Side-chain changes in an antibody Fv against a DUF1653 domain-containing protein

The target was a DUF1653 domain-containing protein from Faecalibaculum rodentium: MSCIGFDTLHIGGQYRHFKGDVYTVIGAANDVDDMNSPLVVYMDASGILWARRLSDFMSEVDREKYPDADQDTRFKYIGERVEAV

The starting Fv, numbered sequentially along each chain, was: VH: QVQLQQSGGGLVQPGGSMKIFCAASGFTFSEVDMDWVRQSPEKGLEWVAEIETEKHSGETYYAESVKGRFTITRDDSKSRMSLQMNSLRAEDTGIYYCSGFRGGQDYWGQGTTVTVSS VL: DIQLTQTPLSLPVSLGDQASISCRSSQSITSNGRPATVHWYLQKPGQSPKLLIYKTDNRASGVPDRFSGSGSGTDFTLKISSVEAEDLGVYFCSQTGSDITFGGGTKLEIK

The structures and the effect of every sequence change were inferred from computer predictions, not measured.

The first step, light-chain S31E in CDR-L1, was expected to help binding. Serine had rested against the target's D70. Glutamate kept that contact, reached the target's Q71 and formed a salt bridge with its K76, so extra length and charge plausibly both contributed. Nearby, light-chain N32 traded a hydrogen bond to the target's D70 backbone for one to D72. This variant became the reference, the design to beat.

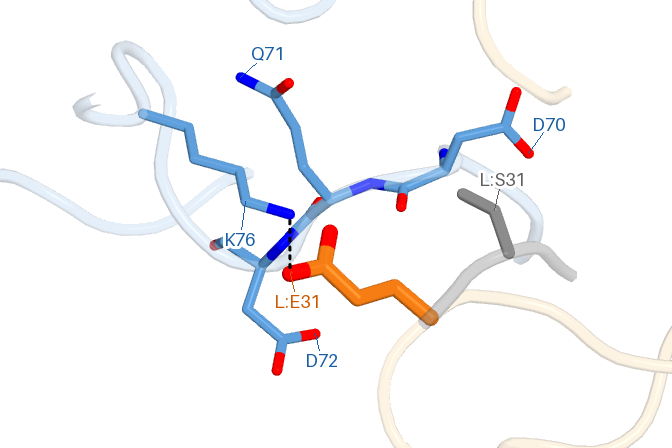
Light-chain S31E near target D70, Q71, D72 and K76, with the old binder laid onto the new pose, the old side chain gray, the new one orange and target residues blue. In every panel, a dashed line is a polar contact in that particular model; some don't hold up in repeat predictions, and the text doesn't count them.

Light-chain T37L, in the same loop, was expected to hurt badly. Threonine had hydrogen-bonded to the target's D68 through both backbone and side chain. Leucine is bulkier and has no hydroxyl to offer a carboxylate, which may explain the loss, although the variant could not be placed on the target reliably enough to read its contacts. T37 stayed.

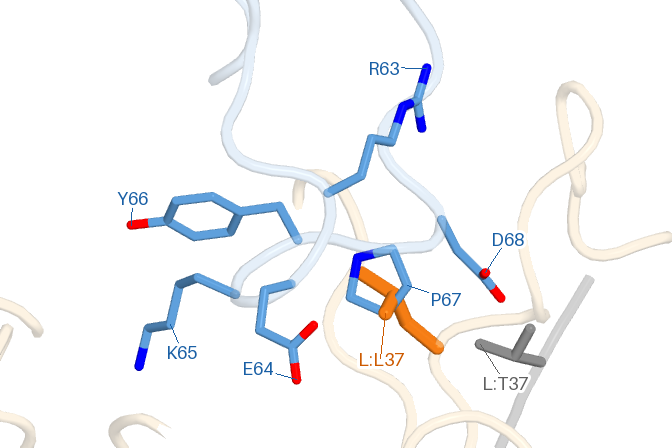
Light-chain T37L, laid onto the earlier design's pose, beside target residues R63 to D68.

In CDR-L3, light-chain T96D was expected to hurt and was dropped. Aspartate preserved the backbone hydrogen bond with the target's D68 but gave up threonine's packing against target Y66. A carboxylate was probably a poor neighbor for an aromatic ring and another acid.

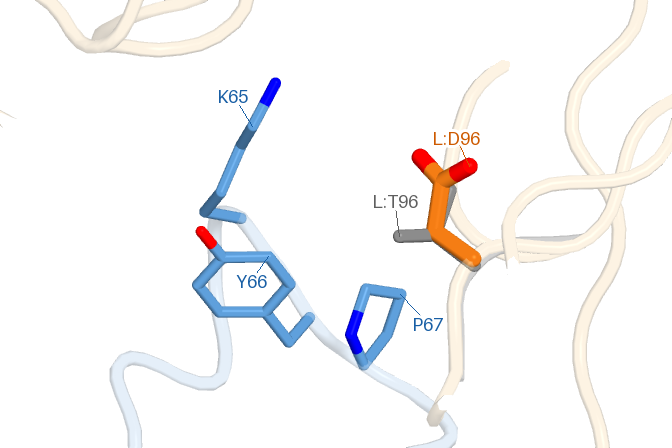
Light-chain T96D with target K65, Y66 and P67.

Light-chain S98I was also expected to hurt, so serine remained. Both residues lay against the target's K19, but with isoleucine, light-chain Q95 lost its hold on target D68 and light-chain K55 its salt bridge to target E64. The larger, branched side chain may have nudged the interface out of register.

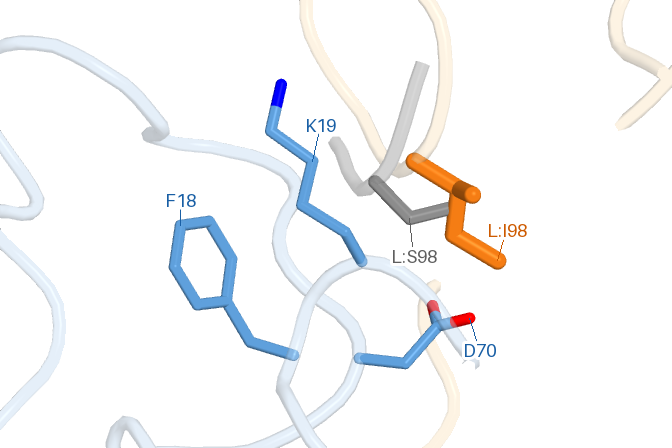
Light-chain S98I with target F18, K19 and D70.

The next step, light-chain T96V, was expected to help and became the reference. Valine has threonine's shape, with a methyl replacing the hydroxyl. It kept the backbone bond to the target's D68 and the contact with Y66, and extended its packing to P67. Together with the aspartate result, this suggested that the tyrosine and proline rings preferred a nonpolar partner.

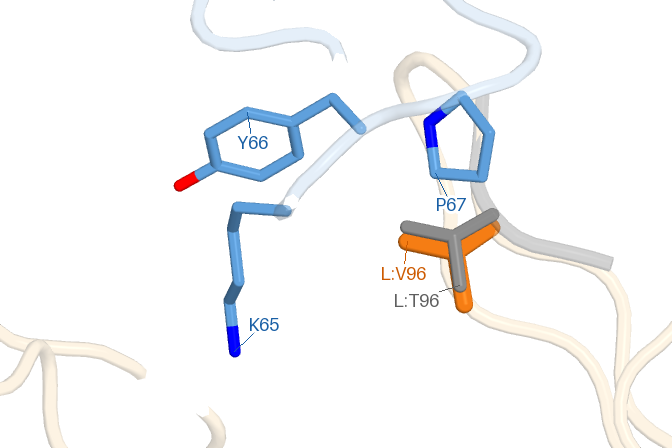
Light-chain T96V with target K65, Y66 and P67.

Heavy-chain R102H, in CDR-H3, was expected to make little difference and was not kept. Arginine had only grazed the target's E64, and histidine made no lasting contact, so there was apparently little to lose.

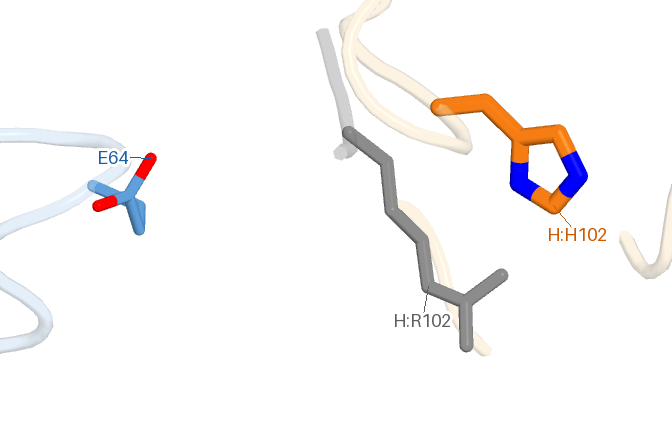
Heavy-chain R102H near target E64.

Heavy-chain D33S and light-chain G97L, made together, were expected to hurt. In CDR-H1, aspartate had brushed the target's K65 and Y66, while serine settled against K65. In CDR-L3, glycine had skimmed target Y66, D68 and A69, while leucine pressed against D68. A hydrocarbon beside that acid may have been unfavorable, but this step could not separate the swaps, and both were discarded.

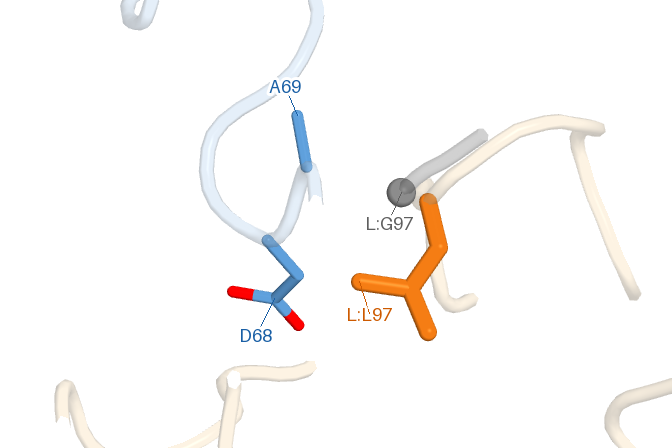
Light-chain G97L with target D68 and A69.

Light-chain N32Y was expected to hurt as well. Asparagine had sat against the target's D70 and hydrogen-bonded to D72. Tyrosine lay along Q71 and D72 without that bond, suggesting that a compact amide suited this acidic stretch better than a large ring. N32 was retained.

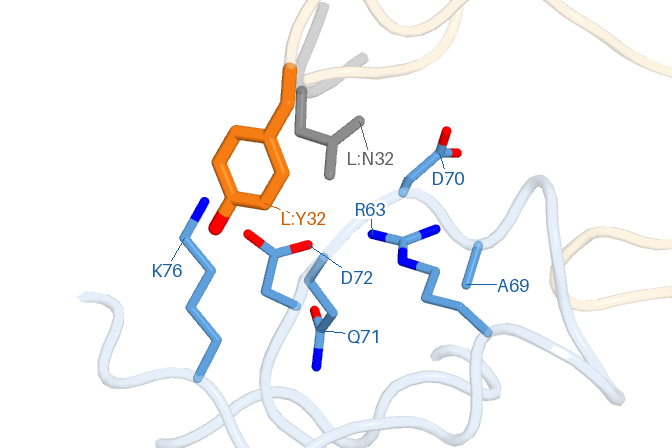
Light-chain N32Y with target D70, Q71 and D72.

The pairing of heavy-chain D35E with light-chain R34S was expected to hurt and was set aside. The longer glutamate maintained aspartate's salt bridge to the target's K65. Arginine had bridged to target D72 and leaned on target R63 despite their like charges, whereas serine engaged neither. That loss was the likelier cause, though neither swap was tested alone.

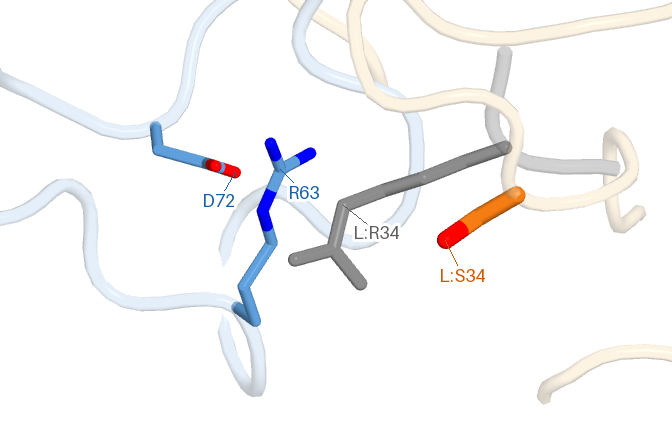
Light-chain R34S with target R63 and D72.

Light-chain T30N/G97K/S98A was expected to help, and all three swaps entered the reference. In CDR-L1, threonine's contact with the target's D68 gave way to a hydrogen bond from asparagine to the A69 backbone. Where glycine had offered almost nothing, lysine lay along target D68 and D70 and formed a salt bridge with D70. Alanine stayed against target K19, as serine had, and bonded to it through the backbone. A positive charge among acids made chemical sense, but the gain belonged to the set.

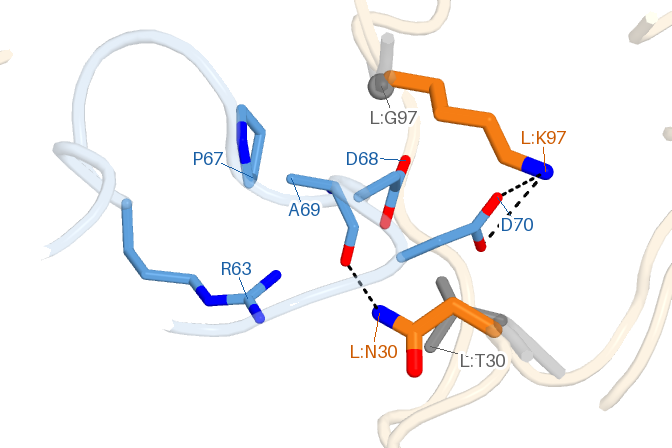
Light-chain G97K and T30N with target D68, A69 and D70.

Essentially no change was expected from heavy-chain G103N, so glycine stayed. It had been only marginally in contact with the target's E64, and asparagine found no stable partner. Heavy-chain E50 lost a salt bridge to target K65 without evident cost.

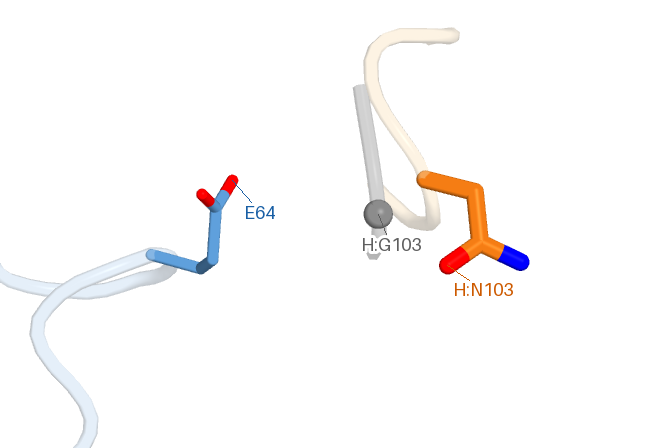
Heavy-chain G103N near target E64.

Light-chain A36M/A60L was expected to help and became the reference. In CDR-L1, methionine packed against the target's D68, which alanine had scarcely reached. Position 60, in CDR-L2, stayed clear of the target with either side chain. Elsewhere, heavy-chain R102 gained salt bridges to target D62 and E64, and heavy-chain D33 came close to the like-charged D62. Methionine's reach offered the most direct explanation, but an indirect contribution from leucine could not be excluded.

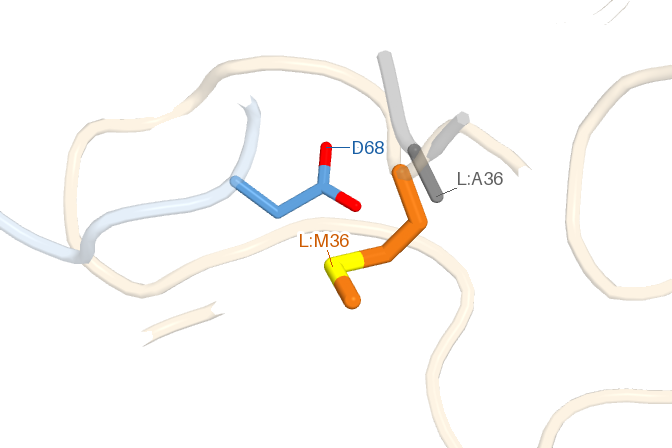
Light-chain A36M with target D68.

Light-chain K97Y was expected to hurt severely, and lysine was kept. Tyrosine still touched and hydrogen-bonded to the target's D70, but the salt bridge and the packing on D68 disappeared. Light-chain N32 also lost its contacts with the target's D70 backbone, Q71 and D72. With leucine also part of an earlier setback, this suggested that position 97 needed a flexible, positive side chain more than bulk.

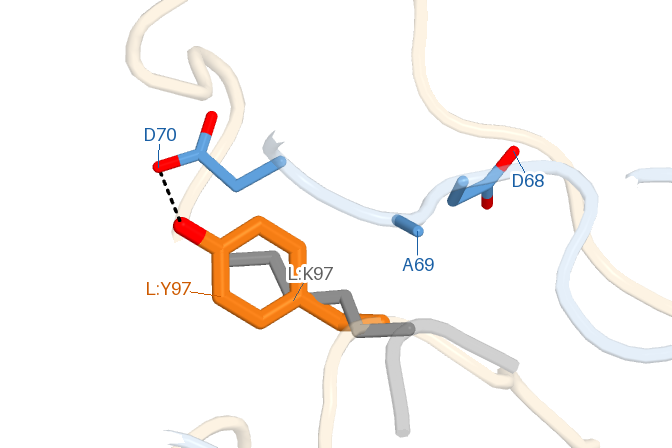
Light-chain K97Y with target D68, A69 and D70.

Heavy-chain D33S, now on its own, was expected to be roughly neutral and was not adopted. Serine removed a negative charge near the target's D62 and only brushed K65, while heavy-chain R102 lost its bridge to target E64 and light-chain Y54 its bonds to the target backbone. This pointed to light-chain G97L as the earlier liability, although the reference had since changed.

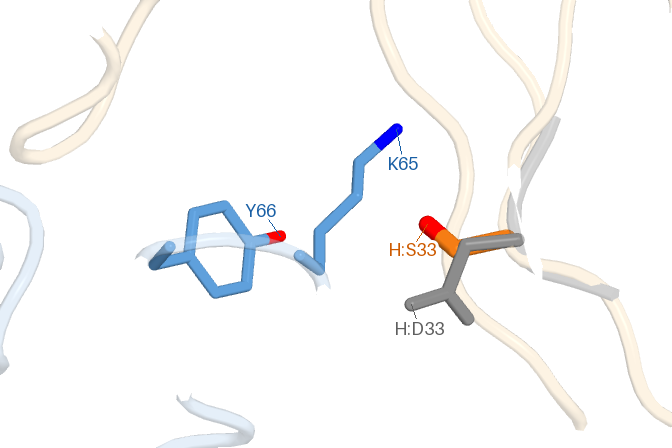
Heavy-chain D33S with target K65 and Y66.

Heavy-chain K55E/R102K/G103N was expected neither to help nor to hurt appreciably, and the reference stood. Position 55, in CDR-H2, remained at the fringe of the target's D56. Lysine at 102 gave up arginine's salt bridges to target D62 and E64, while asparagine at 103 preserved glycine's backbone bond to E64. Unless the swaps offset one another, those bridges mattered little.

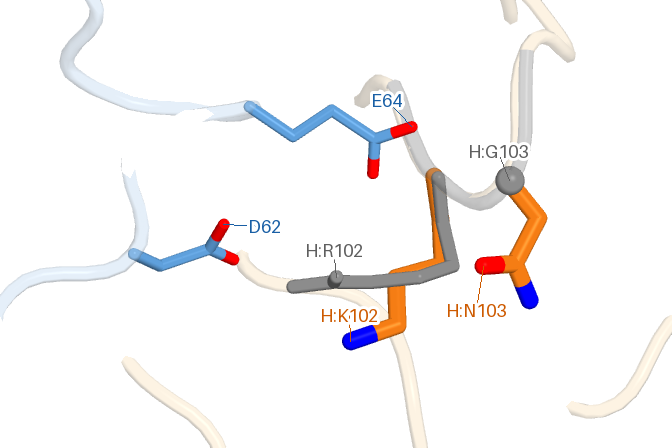
Heavy-chain R102K and G103N with target D62 and E64.

For heavy-chain K55E alone, the expected effect was again negligible, and it was left out. Lysine had hardly reached the target's D56, whereas the glutamate residue bonded through its backbone to target R53. Heavy-chain R102 lost its salt bridges here too, further hinting that they were dispensable.

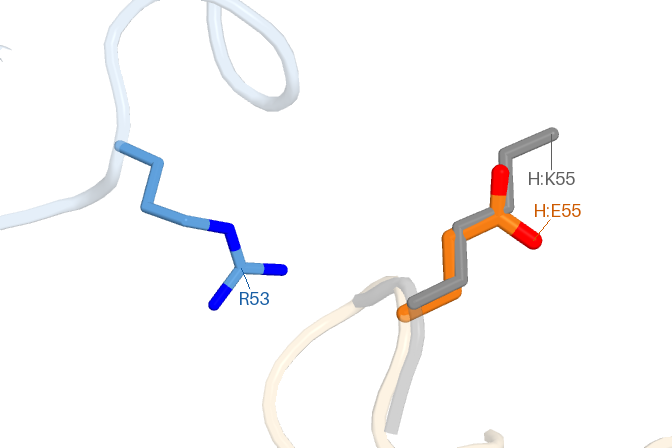
Heavy-chain K55E with target R53.

The best design overall carried light-chain T30N/S31E/A36M/A60L/T96V/G97K/S98A with the heavy chain unchanged. It had a confidently modelled interface and was predicted to bind far better than the starting Fv.

Its sequence was: VH: QVQLQQSGGGLVQPGGSMKIFCAASGFTFSEVDMDWVRQSPEKGLEWVAEIETEKHSGETYYAESVKGRFTITRDDSKSRMSLQMNSLRAEDTGIYYCSGFRGGQDYWGQGTTVTVSS VL: DIQLTQTPLSLPVSLGDQASISCRSSQSINENGRPMTVHWYLQKPGQSPKLLIYKTDNRLSGVPDRFSGSGSGTDFTLKISSVEAEDLGVYFCSQVKADITFGGGTKLEIK

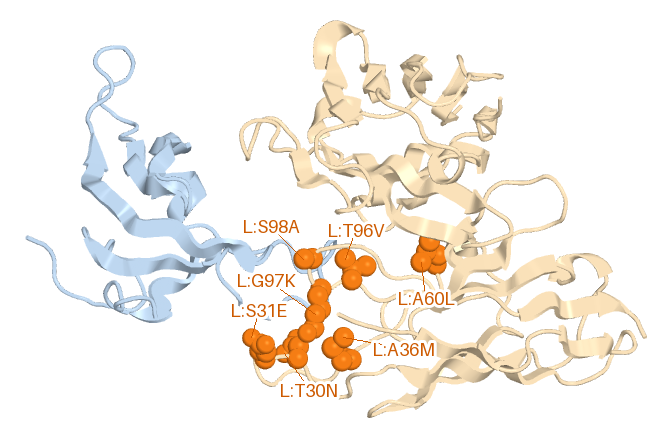
The whole final complex, with the target pale blue, the binder pale orange and the side chains that differ from the start as orange spheres.

The predictions favored a light chain fitted closely to the target's loop from Y66 to D72. That meant a compact nonpolar valine at 96 against Y66 and P67, a threonine hydroxyl at 37 for D68, a lysine at 97 for D70, and an asparagine at 32 and probably an arginine at 34 for D72. Glutamate was favored at 31, although in the final model it lay against D70 without its bridge to K76. Light-chain N30, M36, L60 and the small A98 beside target K19 were supported only in combination.

The heavy chain supplied acids for the target's basic residues, with D35 facing K65, E50 facing K19, E52 facing R74 and E59 facing R52. Heavy-chain H56 lay against target D56 and R74, and heavy-chain Y61 against target H17 and K19. These contacts went largely untested, while heavy-chain positions 33, 55, 102 and 103 tolerated the swaps tried with no predicted gain. What the predictions disfavored lay in the light chain: an acid at 96, tyrosine at 32 or 97, and larger branched hydrocarbons at 37, 98 and probably 97.